The target was a HEAT repeat protein from Streptomyces, or possibly one domain of it. Its binding site was a mostly helical surface, where leucines, isoleucines and phenylalanines lay among charged side chains and short stretches of loop.

Target sequence: MVPEVQEQAEAASDLDLYDFLKDVFTDGLLVPLLHSAQTHDAADGALARCFRFVEILLTSPDASIRSAAAFQVIEPLFDDERLLVASFPAMGEEALAVAADTLDLDRISSDARSVLRPYLSCPGS

The starting design, a 65-residue minibinder: SKERRRFLFYSKLEFIADLIESNLLPIAKMLLEHVKEQAEKYDADEDILKEVEKLFKKLEEKQKS

Folding the sequences together gives this model.
Amino acid sequence: MVPEVQEQAEAASDLDLYDFLKDVFTDGLLVPLLHSAQTHDAADGALARCFRFVEILLTSPDASIRSAAAFQVIEPLFDDERLLVASFPAMGEEALAVAADTLDLDRISSDARSVLRPYLSCPGS
Amino acid sequence: SKERRRFLFYSKLEFIADLIESNLLPIAKMLLEHVKEQAEKYDADEDILKEVEKLFKKLEEKQKS
């Protein structure tokens, strides 16, 4: 088999996962829930279930699944500090690890930094 | 790979089942319809198709309550 053809077939399969996580899960469900949590309603049950699903993906033995969750769920939360601040309390252990590895404390406001810092170094909180 | 696809189907179905149990029915329905389309597109195994139908029936029962 030609390597370019095999790589192309694997990329097409990964695109279905990337599209689902980006369009259906993150943009269609998670981000709206985080905005709702910021304004007045505790959507805590739905958020907790979203991040349980994310933990399942981030603990997969398949690196491509772990990368899809990191790139299409966790990284988009860094587009807006308010999403980041709202999401950290709902994140499980693997999501927090990915977020901490992505986070540049020098690039966020001092208010966000103080809210987020306890989640980055406090095992058992 | 078929093992990867099976893992993703079951992970999504577990999430949908949790949403149904929590009475988050419009969200669960949207996701379940998406998973059904994907299961048909990729000729998912019989056990996955049965789980999809089971969740649709559960969703309908919750909507009547």

Nothing here was measured: the structures were predicted, and every binding outcome was inferred from them.

In the starting model, the binder's first helix laid F7, L8 and F15 against the target's hydrophobic residues, while binder R4 and D18 formed salt bridges at either end of that stretch. The second helix covered target F20, V24 and L29. Each mutant was made from the best design so far and compared with it.

## Mutant 1: position 15

Swapping F to A at position 15, in the binder's first helix, made predicted binding far weaker. The phenylalanine had nestled among target F25, L29, R49, C50 and F53, a largely nonpolar setting well suited to an aromatic ring. With alanine, the binder could no longer be placed reliably on the target. A lone methyl group probably left too much of that space empty.

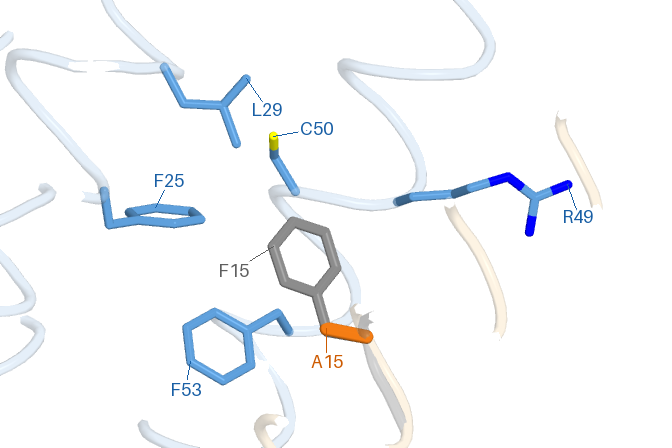
F to A at position 15, overlaid on the earlier pose, with the old side chain in gray, the new one in orange, and target F25, L29, R49, C50 and F53 in blue. Dashes in these pictures mark polar contacts in a single prediction; the text counts only contacts that most of the models share.

## Mutant 2: position 15 again

A second swap here, F to G at position 15, also ranked far below the starting design. No dependable binding arrangement emerged. Glycine has no side chain to put where the ring had met target F25 and F53, and its flexibility tends to destabilize helices. Since helix-friendly alanine had failed too, lost packing was the simpler explanation for both.

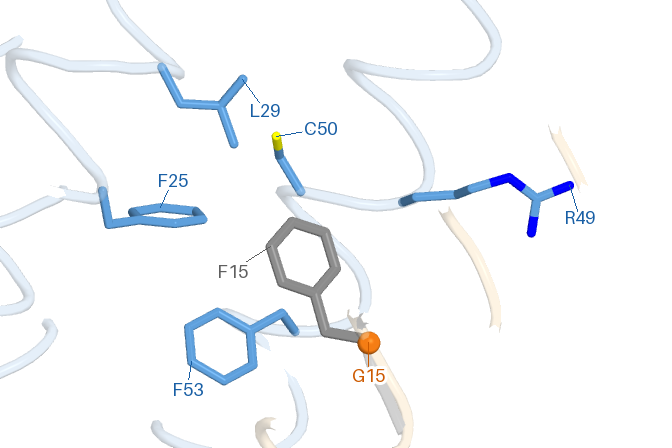
F to G at position 15, overlaid on the earlier pose beside target F25, L29, R49, C50 and F53.

## Mutant 3: position 7

With F to I at position 7, the modelled interface deteriorated. From the early part of the first helix, F7 had rested against target I56, S60 and I65, whereas isoleucine made no consistent contact. Both side chains are hydrophobic, but isoleucine is shorter and branches close to the backbone, so it likely lacked the reach this patch required.

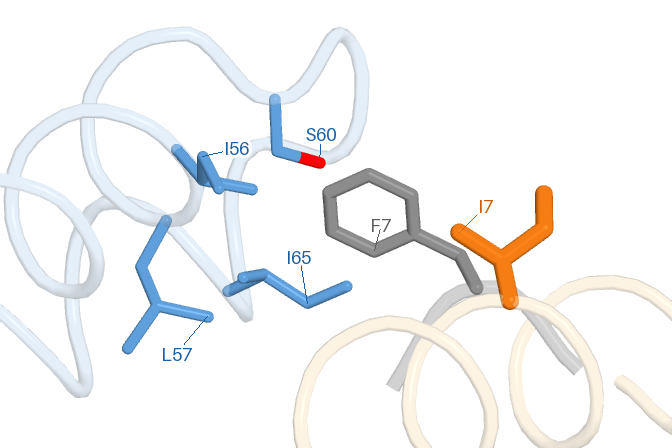
F to I at position 7, with target I56, L57, S60 and I65.

## Mutant 4: positions 11 and 15

This mutant combined S to I at position 11 with F to Y at position 15, and it scored far below the starting design. The original residues, a helical turn apart, had both touched target F53, with F15 also reaching target F25, L29 and their neighbors. The mutant's placement was uncertain. Isoleucine may have crowded a spot that suited a small serine, or tyrosine may have pushed a hydroxyl into nonpolar surroundings. The two effects could not be separated.

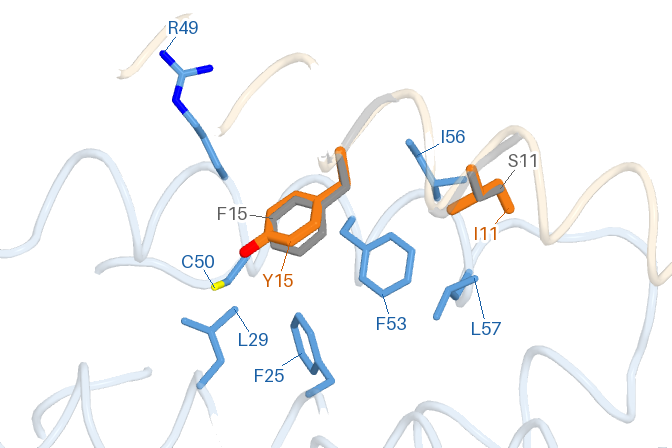
S to I at position 11 and F to Y at position 15, overlaid on the earlier pose near target F25, L29, F53, I56 and L57.

## Mutant 5: position 19

Changing L to F at position 19 left predicted binding about the same. The leucine, late in the first helix, had made no lasting contact, while the larger ring reached target L29, A46 and R49. Elsewhere, binder Y42 lost its hydrogen bond to target D16. The gain and loss may have offset each other, a reminder that added contact need not improve a design. The swap was not kept.

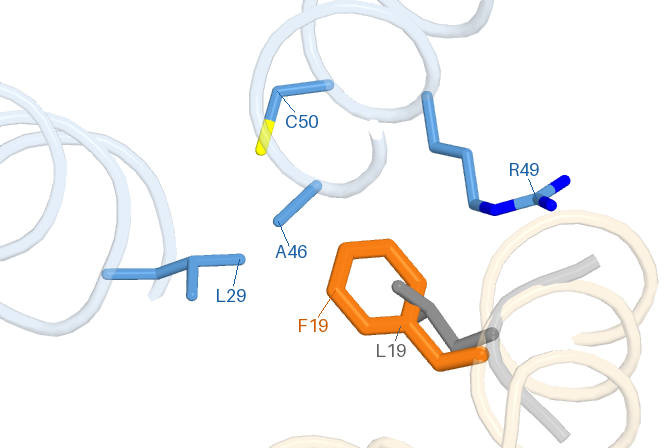
L to F at position 19, with target L29, A46, R49 and C50.

## Mutant 6: positions 7 and 30

Pairing F to Q at position 7 with M to I at position 30 was computed to be highly unfavorable. Binder F7 had covered target I56, S60 and I65, while M30, in the second helix, had only grazed target V24. The prediction gave no trustworthy complex for the pair. Putting a polar amide in place of the ring was a plausible cause, although the swap at position 30 could also have contributed.

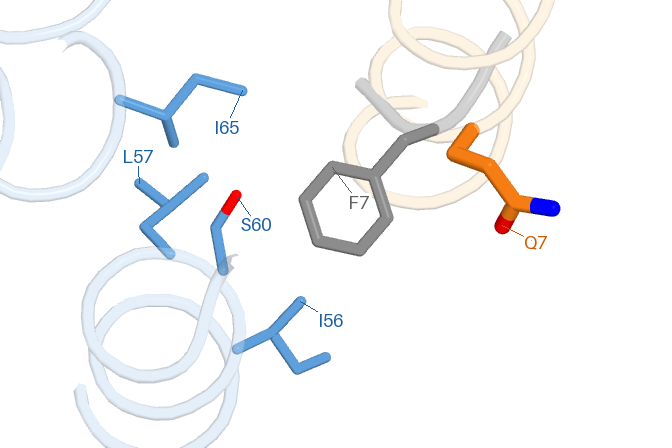
F to Q at position 7, with target I56, L57, S60 and I65.

## Mutant 7: position 7 again

On its own, F to T at position 7 ranked lower than the starting design. The binder's position became too uncertain to read new contacts. Threonine is small, branched and partly polar, which makes it a poor substitute for a ring lying on target I56 and I65. Together with the isoleucine and glutamine mutants, this suggested a need for a broad hydrophobic side chain here.

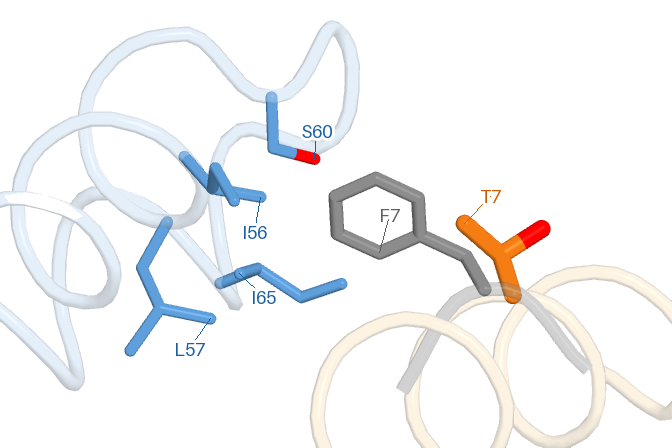
F to T at position 7, with target I56, L57, S60 and I65.

## Mutant 8: position 31

Predicted binding was much weaker after swapping L to Y at position 31. This leucine in the second helix had sat against target F20 and V24, and with tyrosine there was no convincing bound arrangement. The longer, more rigid side chain may not have fitted between the two proteins, or its hydroxyl may have been buried without a partner.

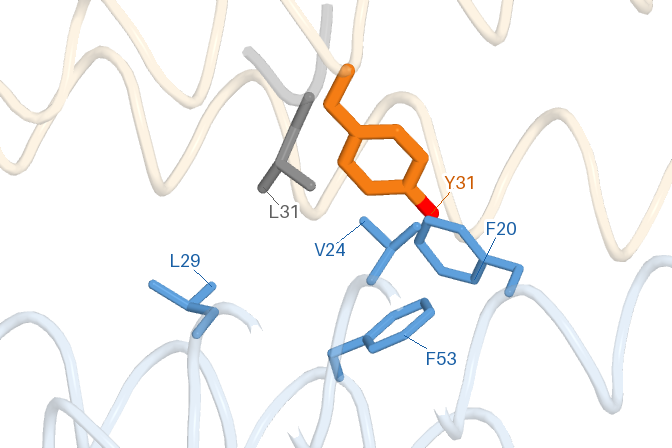
L to Y at position 31, overlaid on the earlier pose beside target F20, V24, L29 and F53.

## Mutant 9: position 8

Swapping L to F at position 8 made predicted binding far stronger. Leucine had touched target L17 and I65 from the first helix. Phenylalanine kept L17, gave up I65 and extended to target F20, L21 and L57, apparently filling a hydrophobic recess that leucine had only partly occupied.

Other contacts shifted too. Binder R4 now leaned on target S64, binder F7 on target P61, and binder L19 on target R49, while the hydrogen bond from binder Y42 to target D16 disappeared. This mutant became the best design so far, and F8 was carried forward.

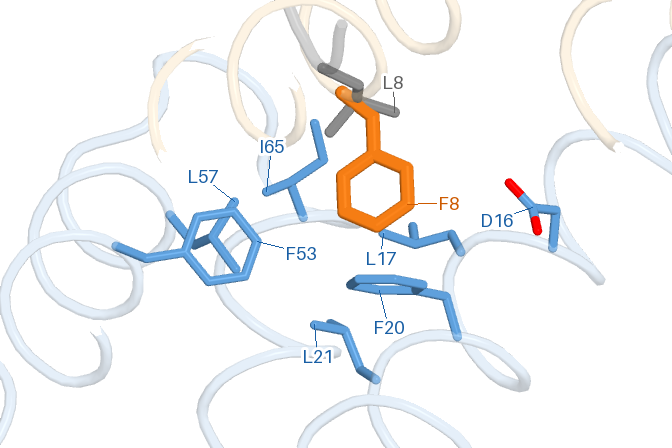
L to F at position 8, with target L17, F20, L21, L57 and I65 among the residues drawn.

## Mutant 10: position 37

The swap of E to A at position 37 scored about level with the new best design. Neither side chain made persistent contact with the target from this spot in the second helix. Both residues are comfortable in helices, so removing the charge probably disturbed little. The design retained E37.

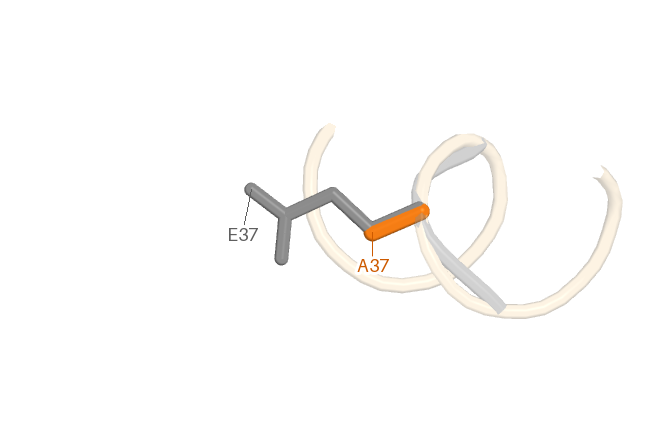
E to A at position 37, with no target residue near enough to be drawn.

## Mutant 11: positions 4 and 8

The modelled interface deteriorated sharply when R to K at position 4 was combined with F to H at position 8. Lysine preserved most of arginine's role, including the salt bridges to target D14 and D62 and the hydrogen bond to target S64, though it no longer packed against that serine. Histidine touched target L17 and I65 but lost F20, L21 and L57. Binder F7 also slipped off target P61.

These contacts pointed toward position 8, where a smaller, more polar ring seemed ill suited to the recess, but neither swap was tested alone.

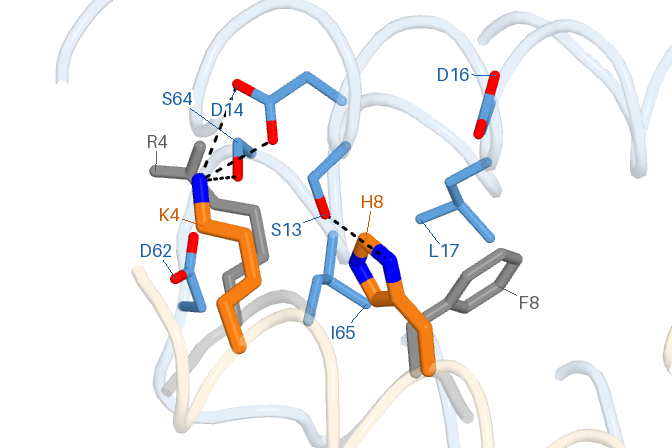
R to K at position 4 and F to H at position 8, near target D14, L17, D62, S64 and I65.

## Mutant 12: position 34

A mutant with H to L at position 34 ranked far lower than the best design so far. Histidine had lain against target F20 and V24 from the second helix, and leucine left the binder without a well-defined placement. A flat ring may have suited target F20 better, but the contacts did not really explain why a hydrophobic replacement fared so poorly beside hydrophobic partners.

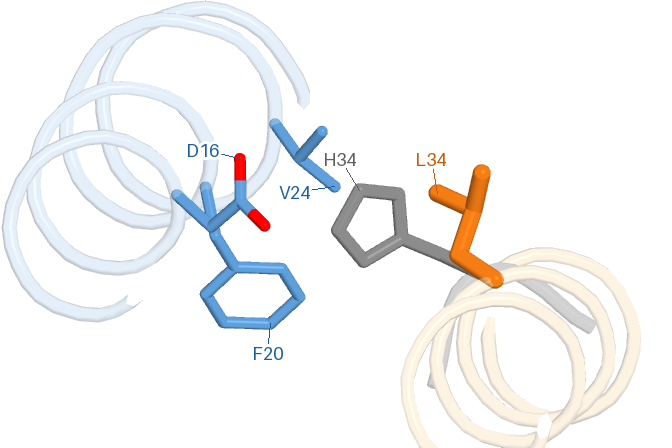
H to L at position 34, with target D16, F20 and V24.

## Mutant 13: positions 9 and 22

Together, F to M at position 9 and S to G at position 22 were computed to be favorable. Position 9 had no regular contact with the target before or after. At the end of the first helix, S22 had formed a hydrogen bond with target R49, whereas glycine only brushed target D44 and R49. Meanwhile, binder E14 gained packing against target I56, and binder L24, in the loop, against target D44.

Glycine can adopt backbone angles that help a helix turn into a loop, which may have let this region settle closer. The credit could not be assigned to either swap alone, however. Both were carried forward in the new best design so far.

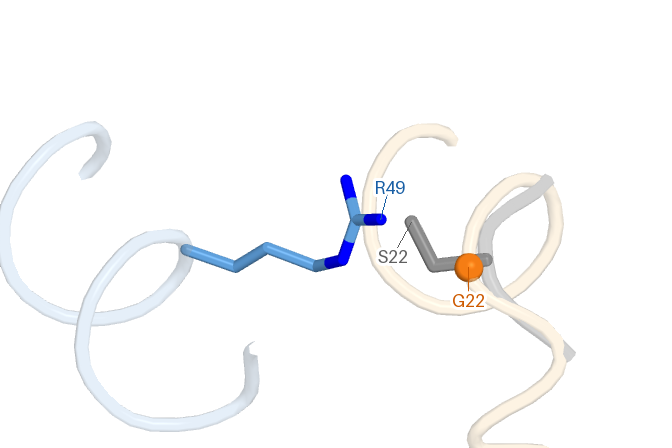
S to G at position 22, with target R49.

## Mutant 14: positions 8 and 11

Combining F to L at position 8 with S to N at position 11 gave much weaker predicted binding. Binder F8 had occupied the recess lined by target L17, F20, L21 and L57, while S11 had skimmed target F53, I56 and L57. The mutant had no reliable bound position. Returning to leucine presumably undid the earlier gain, and since leucine had been tolerated in the starting design, the bulkier polar asparagine may have added trouble of its own.

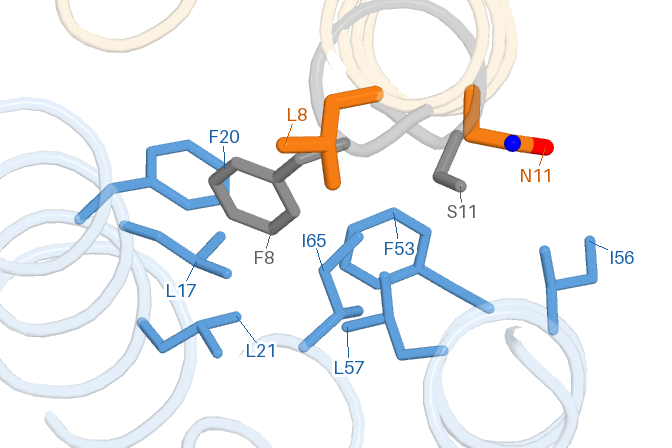
F to L at position 8 and S to N at position 11, near target L17, F20, L21, F53, I56 and L57.

## Mutant 15: positions 15 and 19

With F to M at position 15 and L to D at position 19, the binder scored far below the best design so far. F15 had filled the pocket around target F25, L29 and F53, and binder L19 had rested on target R49. Aspartate might have paired with that arginine, but the complex was too uncertain to show any such bridge. Flexible methionine may have been a poor replacement for the ring, and aspartate tends to weaken helices, so either swap could have been responsible.

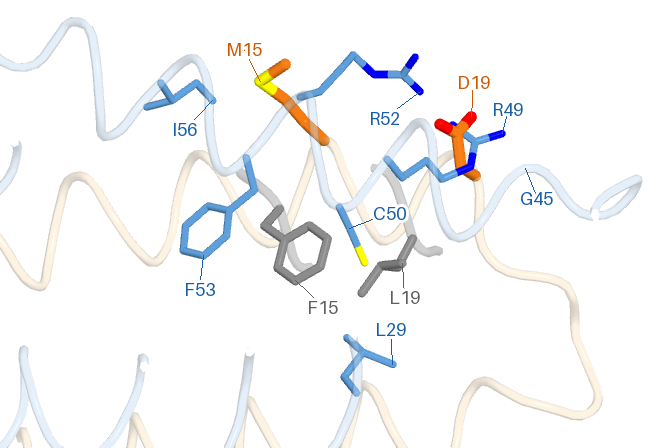
F to M at position 15 and L to D at position 19, overlaid on the earlier pose near target L29, R49, C50, R52 and F53.

## Mutant 16: position 5

The ranking was essentially unchanged by R to S at position 5. Near the start of the first helix, arginine had lain against target S13, and serine formed a hydrogen bond with the same residue. Trading one modest contact for another at the edge of the site seemed to matter little, and R5 stayed.

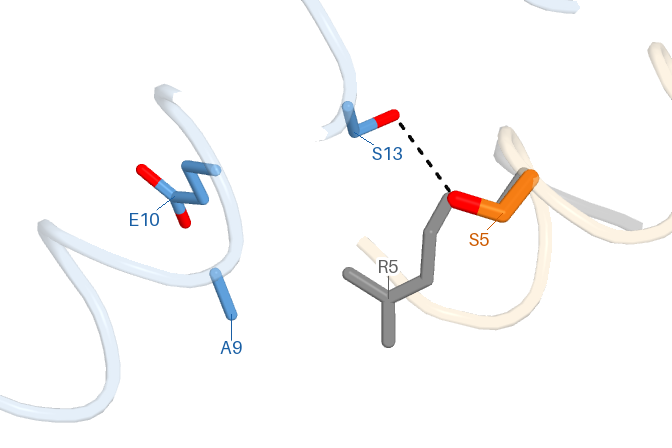
R to S at position 5, with target A9, E10 and S13.

## The resulting design

The best design overall was mutant 13, carrying L to F at position 8, F to M at position 9 and S to G at position 22. It ranked far higher than the starting design, and its interface was predicted with confidence.

Final sequence: SKERRRFFMYSKLEFIADLIEGNLLPIAKMLLEHVKEQAEKYDADEDILKEVEKLFKKLEEKQKS

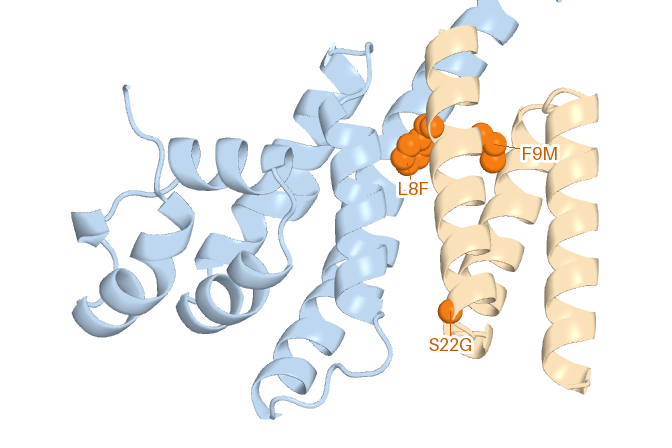
The whole final complex, with the target in pale blue, the binder in pale orange, and the side chains that differ from the start as orange spheres.

## What this target wants from a binder

The predictions favored a row of phenylalanines on the binder's first helix: F7 against target S60, P61 and I65; F8 among target L17, F20, L21 and L57; and F15 among target F25, L29, R49, C50 and F53. Phenylalanine at position 8 was the clearest single gain. Every mutant that replaced one of these rings ranked lower, although several also carried a second swap.

Around that core, the favored models matched the target's charges, pairing binder R4 with target D14 and D62, binder K12 with target D16, and binder D18 with target R49 and R52. On the second helix, they preferred leucine to tyrosine at position 31 and histidine to leucine at position 34, both beside target F20. Binder M9 and G22 were favored as a pair, while the swaps tried at positions 5 and 37, and phenylalanine at position 19, made little difference.

The predictions argued against smaller or more polar side chains at binder positions 7, 8 and 15. They also suggested caution about enlarging binder S11, though that was tried only alongside other swaps. Extra bulk helped predicted binding where the target appeared to have hydrophobic space left to fill.